Researcher: The target is a four helix bundle protein from Bacteroidales.

Target sequence: MASRRLLKKSIKNISSELFNDCVLLHCTHPEKTSRSEELMQEILLLNVEYVKRINHTGKGSERQFYRKLRKEFVEKAIALSKTISEA

Starting nanobody sequence: EVQLVESGGGLVQPGGSLTLSCAASGFTFSYNVMAWYRQAPGKKRELVAGINVDGKTYYMDSVKGRFTISRDNAKNSVYLQMNSLRAEDTAVYYCARAYVFIETLTIKEHWGQGTLVTVSS

Folding the sequences together gives this model.
């Protein structure tokens, strides 16, 4: 349970950072509020997708599988972070 | 009930300094982006400075190096230190919170009543 729970916590923390970036984009560029809110939807969908994949992995399933999921999520989060900064 | 109460405004000469304070209640302060906006007569309200939950700051270009935003999560307070004040800084200054309203996935803001800063000889 620790590795599954830790991975979910990491996803939550990274998603919160991305949400905060969208809030700051709104504050600095209120004309882009619709874009900020679209990006928040993408963050939410990414979160839901990866939590769903974690939950459908059997208990005691491979630590390697969770490492792969974490890597994939982080890569997608970095791409979203770049999109938010360029929006 | 969310409350944001600004104080510290007043009349000051050009080149002078003021510290604005904002006392916040009715929400979990440490989870919110906090900001100072200002509105001069006949102008649109504009973001002056912002500070996120991790202490990352933003400043509009005209105030960089003169204004400093800070927060004290223990006192539920946000501050704006204003130095080297100019006539164009004359405005009503508003404390604001910004947050994600998760039920609709939208960004919401609350503003206080404002505090007047007048920079005049």
């Amino acid at each position: 349970m620790a590795s599954r729970r830790l991975l979910k916590k990491s996803i939550k923390n990274i998603s919160s950072e991305l949400f905060n970036d969208c809030v700051l984009l709104h504050c600095t560029h209120p004309e882009k509020t619709s874009r900020s809110e679209e990006l928040m939807q993408e963050i939410l969908l990414l979160n839901v997708e990866y939590v769903k994949r974690i939950n459908h992995t059997g208990k005691g399933s491979e630590r390697q599988f969770y490492r792969k999921l974490r890597k994939e999520f982080v890569e997608k989060a970095i791409a979203l972070s770049k999109t938010i900064s360029e929006a | 009930e969310v409350q944001l109460v600004e104080s510290g405004g007043g009349l000051v000469q050009p080149g002078g300094s003021l510290t604005l304070s904002c006392a916040a209640s009715g929400f979990t302060f440490s989870y919110n982006v906090m900001a100072w906006y200002r509105q001069a007569p006949g102008k649109k309200r504009e973001l002056v400075a912002g500070i996120n939950v991790d202490g990352k700051t933003y400043y509009m270009d005209s105030v960089k190096g003169r204004f400093t935003i800070s927060r004290d999560n223990a006192k539920n307070s946000v501050y704006l230190q204003m130095n080297s004040l100019r006539a164009e800084d004359t405005a009503v200054y508003y404390c604001a919170r910004a947050y994600v309203f998760i039920e609709t996935l939208t960004i919401k803001e609350h503003w206080g009543q404002g505090t007047l800063v007048t920079v005049s000889s």

Modeller: All structures and binding effects discussed here are computed, not measured.

Researcher: Numbering sequentially along each chain, what happens on changing the binder's leucine 105 to glutamine, threonine 106 to histidine and isoleucine 107 to lysine?

Modeller: The design ranks worse than the start, which remains our reference. These CDR3 residues originally cover the target's Val23, His26, Glu37, Met40, Gln41 and Leu44. The variant has no reliable pose, possibly because polar replacements suit this partly hydrophobic patch poorly.

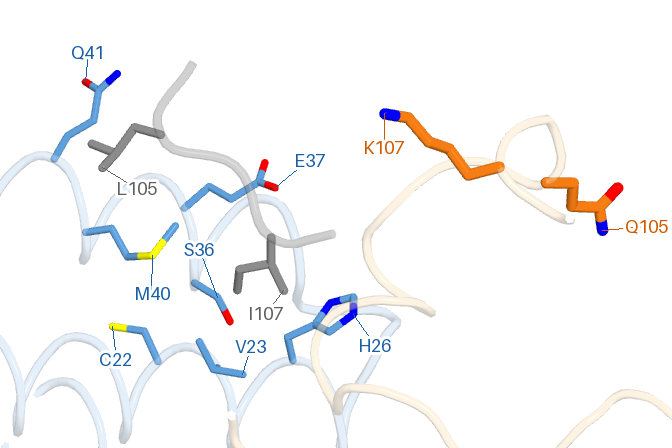
Isoleucine 107 to lysine and leucine 105 to glutamine on the reference pose near target Met40, with old side chains gray, new ones orange and target residues blue. Throughout, dashed lines are the polar contacts of just the one model drawn; some don't hold up in repeat predictions, and the text doesn't count them.

Researcher: What about tyrosine 99 to isoleucine with glutamate 109 to glutamine, in CDR3?

Modeller: That pair comes out behind in the prediction. In the reference, Tyr99 grazes the target's Val23 and Glu109 rests against its His26. The variant's placement is too uncertain to say what replaces those contacts.

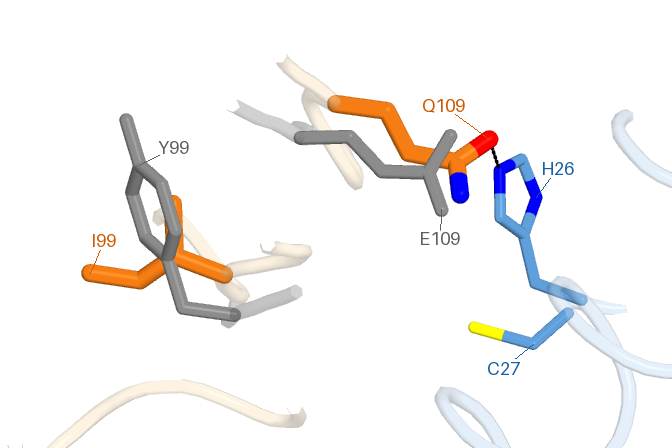
Glutamate 109 to glutamine and tyrosine 99 to isoleucine, with target His26 and Cys27.

Researcher: And tyrosine 58 to phenylalanine, in CDR2?

Modeller: The modelled interface improves, making this the reference. The ring's packing partner changes from target Thr28 to Leu24. Without its hydroxyl, it probably suits that nonpolar neighbor better.

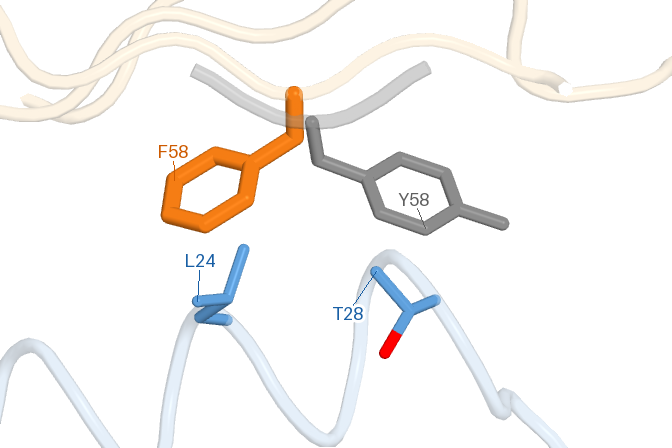
Tyrosine 58 to phenylalanine, with target Leu24 and Thr28.

Researcher: How about valine 53 to leucine, phenylalanine 58 to proline and isoleucine 107 to arginine?

Modeller: The calculation strongly disfavors them, and no dependable pose emerges. Val53 only brushes target Asn20 in the reference, but Phe58 meets Leu24, and Ile107 lies against Val23, His26, Glu37 and Met40. Losing the ring or burying a charge could each be costly.

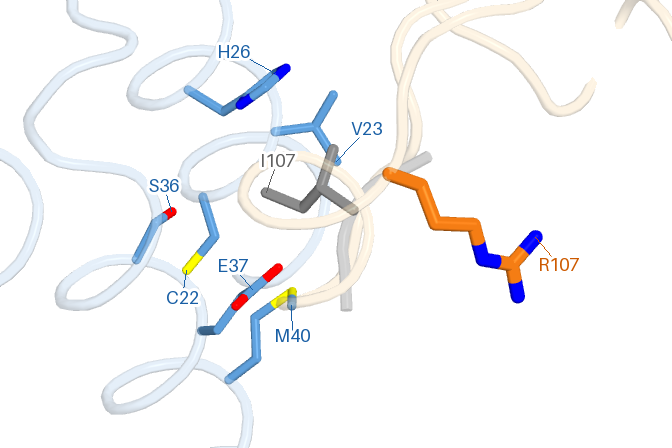
Isoleucine 107 to arginine on the reference pose, with target Val23, His26, Glu37 and Met40.

Researcher: Asparagine 52 to leucine, valine 53 to proline and valine 100 to proline?

Modeller: This design ranks far worse. Beforehand, both CDR2 residues skim target Asn20 and Val100 contacts Met40; afterwards, the binder cannot be placed confidently. Proline restricts the backbone and might distort a loop, but no single substitution can be blamed.

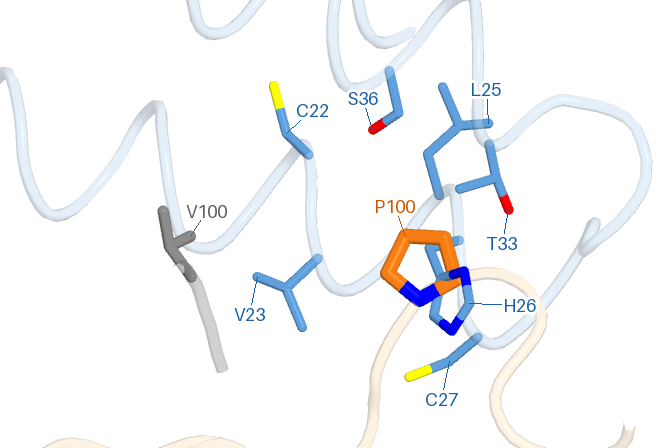
Valine 100 to proline, overlaid on the reference pose, with target Val23, His26 and Cys27.

Researcher: Phenylalanine 58 to arginine, alanine 98 to isoleucine and isoleucine 107 to threonine?

Modeller: By the score it is far inferior, with no trustworthy pose. It replaces the hydrophobic side chains facing target Leu24 and Met40 with polar ones, and adds bulk where Ala98 lightly touches target Val23 and Cys27. Any of these could contribute.

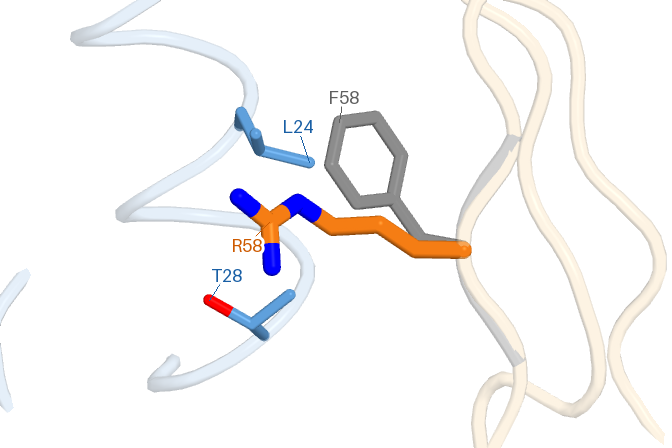
Phenylalanine 58 to arginine on the reference pose, with target Leu24 and Thr28.

Researcher: What of phenylalanine 58 to tryptophan with alanine 98 to aspartate?

Modeller: It falls far behind in the prediction, and its pose is unresolved. The larger ring may crowd target Leu24, or aspartate may be hard to bury beside the target's Val23 and Cys27.

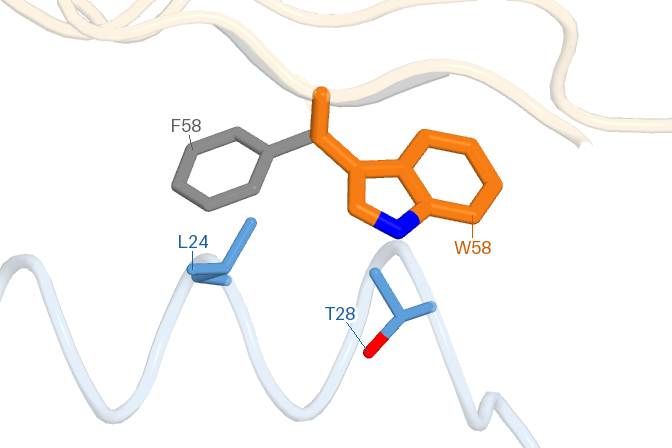
Phenylalanine 58 to tryptophan on the reference pose, with target Leu24 and Thr28.

Researcher: Lysine 56 to arginine with alanine 98 to valine?

Modeller: This ranks better, and both substitutions enter the reference. Val98 packs against target Val23 and Cys27, which alanine hardly reaches, while neither residue at 56 has a steady contact. Phe58 gains target Cys27, although Ile107 loses packing with Val23, and Glu109 with His26. Valine plausibly fills a small gap, but its effect is not isolated.

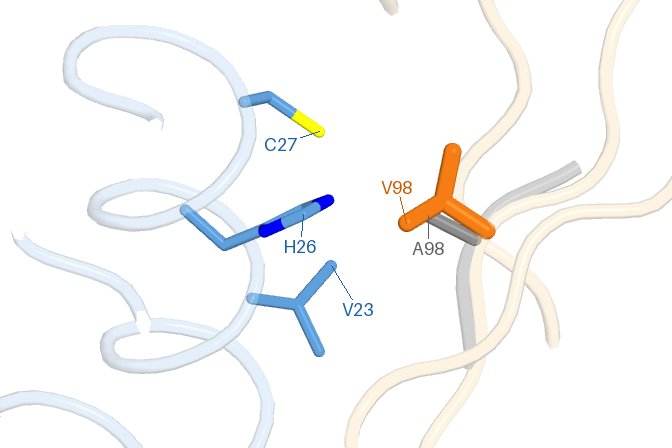
Alanine 98 to valine, with target Val23, His26 and Cys27.

Researcher: Asparagine 52 to leucine with glutamate 109 to isoleucine?

Modeller: The ranking is about the same, so the reference stands. Position 52 goes from grazing target Asn20 to packing against Leu24, and framework Leu47 gains target Cys27. However, Ile109 cannot keep glutamate's hydrogen bond to target His26, so gains and losses may cancel.

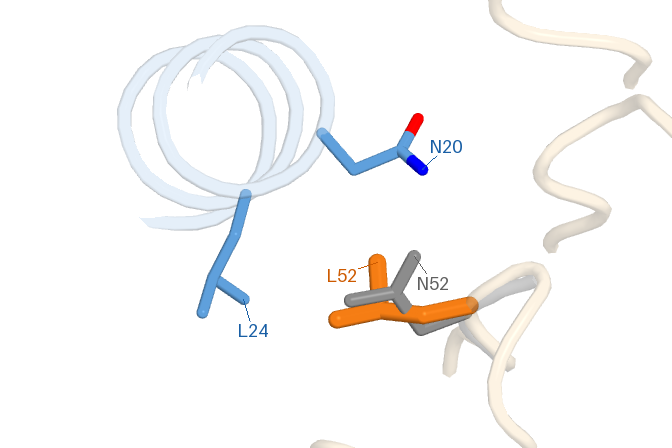
Asparagine 52 to leucine, with target Asn20 and Leu24.

Researcher: Valine 100 to proline with phenylalanine 101 to aspartate?

Modeller: The calculation favors this pair, which becomes the reference. Pro100 keeps target Met40 and adds Phe19 and Val23, while Asp101 just brushes Met40, where phenylalanine has no steady contact. Binder Val33 and Asn52 gain target Leu24, and Ile102 takes over Phe19 from Leu105. Proline can evidently fit here, so the earlier design containing it may have suffered from its other substitutions or its different background.

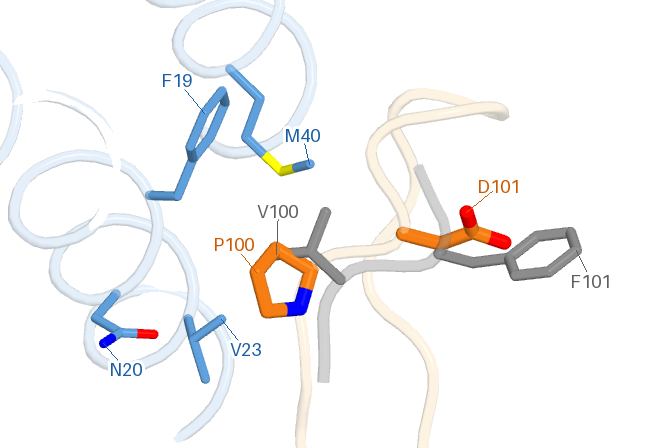
Valine 100 to proline and phenylalanine 101 to aspartate, with target Phe19, Val23 and Met40.

Researcher: And aspartate 101 to asparagine alone?

Modeller: It comes out about level, and Asp101 stays. Either residue only skims target Met40, suggesting that the negative charge matters little.

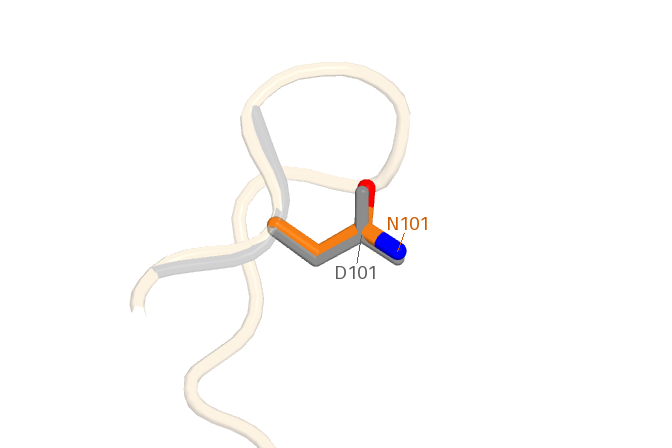
Aspartate 101 to asparagine, with no target residue close enough to draw.

Researcher: Proline 100 to asparagine with aspartate 101 to lysine?

Modeller: The modelled interface deteriorates sharply, and the pose shifts. Asn100 keeps target Phe19 and hydrogen bonds to Asn20 but gives up Val23 and Met40, while Lys101 has no stable partner. Elsewhere, some packing against target Val23, Leu24 and Cys27 is lost. The new contacts, including a hydrogen bond to the target's Glu17 backbone, apparently fail to compensate.

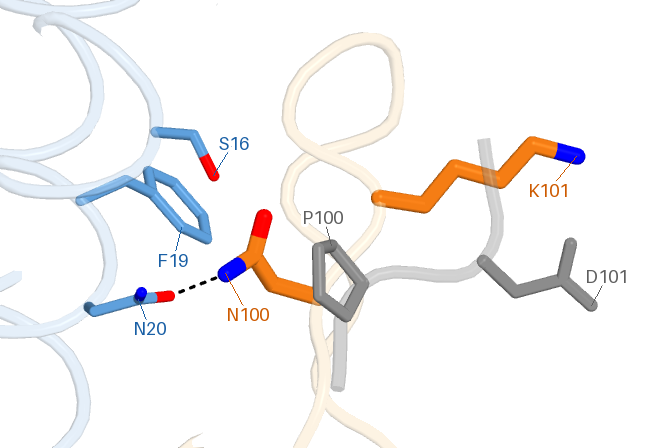
Proline 100 to asparagine and aspartate 101 to lysine near target Phe19 and Asn20, with the old binder laid onto the new pose.

Researcher: What does asparagine 52 to aspartate do?

Modeller: The design is comparable by the score and is not retained. Packing against target Leu24 fades to a light touch, so asparagine's contact there seems to contribute little.

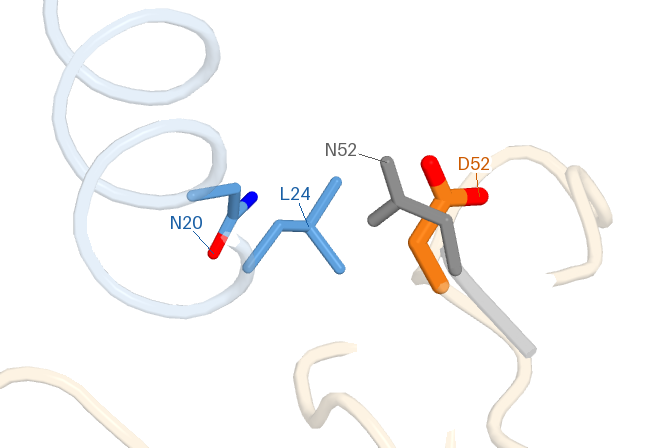
Asparagine 52 to aspartate, with target Asn20 and Leu24.

Researcher: Arginine 56 to glycine?

Modeller: The prediction hardly changes, and Arg56 stays. It only grazes target Asp21 in this reference, which may explain why glycine, lacking any steady contact, is tolerated.

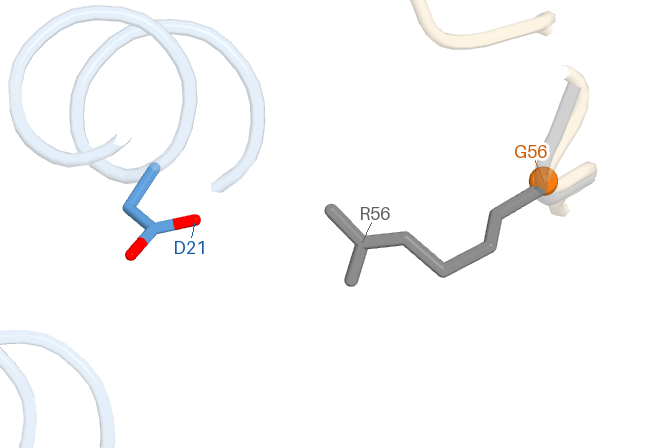
Arginine 56 to glycine, with target Asp21.

Researcher: Tyrosine 31 to aspartate, asparagine 52 to methionine and threonine 106 to lysine?

Modeller: Together they come out ahead in the prediction and are carried forward. Flexible Met52 spans target Asn20 as well as Leu24. Lys106 keeps threonine's packing against target Glu37 and adds a salt bridge, while Arg56 forms another with target Asp21. In CDR1, position 31 still has no steady contact, and Val33 trades target Leu24 for Asn20. Packing and charge pairing may both help, though their shares are unknown.

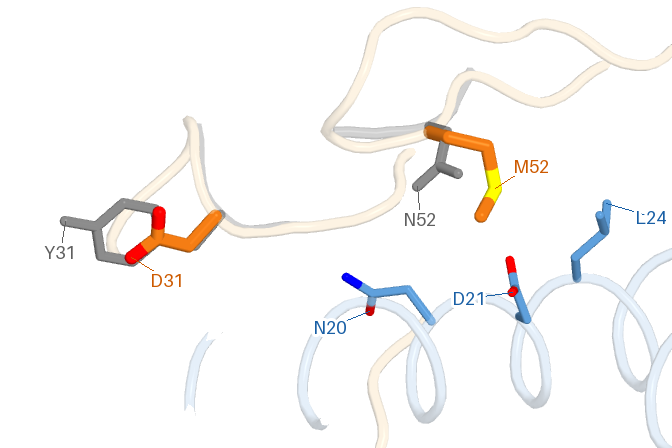
Asparagine 52 to methionine and tyrosine 31 to aspartate, with target Asn20, Asp21 and Leu24.

Researcher: Methionine 52 to phenylalanine, valine 98 to isoleucine and proline 100 to valine?

Modeller: That ranks far worse. Phe52 exchanges target Leu24 for Val23, Ile98 only brushes target Val23, His26 and Cys27, and Val100 retains just Met40. Binder Ile102 also loses target Phe19. Extra bulk or a looser loop may spoil the fit.

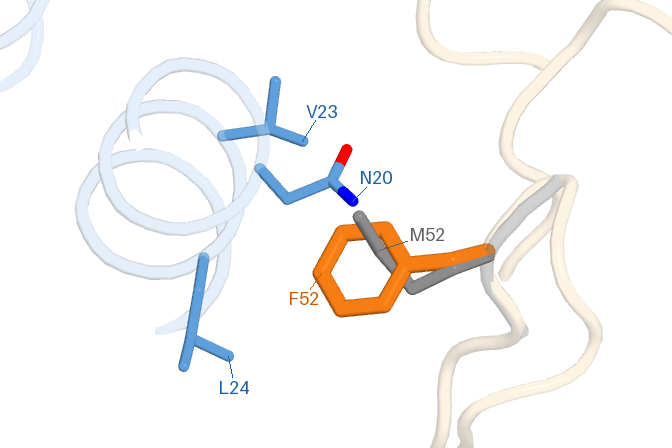
Methionine 52 to phenylalanine near target Asn20, Val23 and Leu24, with the old binder laid onto the new pose.

Researcher: Which design is best overall?

Modeller: The reference that introduces Asp31, Met52 and Lys106, and also carries Arg56, Phe58, Val98, Pro100 and Asp101. It ranks far better than the start, with a confidently predicted interface.

Its sequence: EVQLVESGGGLVQPGGSLTLSCAASGFTFSDNVMAWYRQAPGKKRELVAGIMVDGRTFYMDSVKGRFTISRDNAKNSVYLQMNSLRAEDTAVYYCARVYPDIETLKIKEHWGQGTLVTVSS

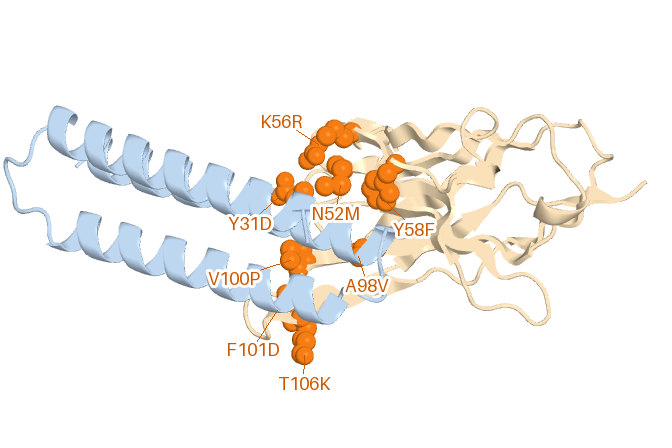
The final complex, with the target pale blue, the binder pale orange and side chains differing from the start as orange spheres.

Researcher: So what does this target want from a binder?

Modeller: The predictions favor closely fitting hydrophobic side chains across its helices: Phe58 against target Leu24, Cys27 and Thr28, Val98 against Val23 and Cys27, Pro100 against Phe19, Val23 and Met40, and Met52 against Asn20 and Leu24. Of these, only Phe58 shows its benefit as a lone substitution.

The favored designs also keep binder Leu105 and Ile107 around target Met40, with Ile107's backbone hydrogen bonding to Glu37. In the best, polar partners complete the interface: Lys106 for target Glu37, Arg56 for Asp21 and Glu109 for His26.

The calculation disfavors combinations that put polar side chains at binder positions 100, 105 or 107, isoleucine or aspartate at 98, or proline, arginine or tryptophan at 58. Those warnings come from grouped substitutions, so each is tentative on its own.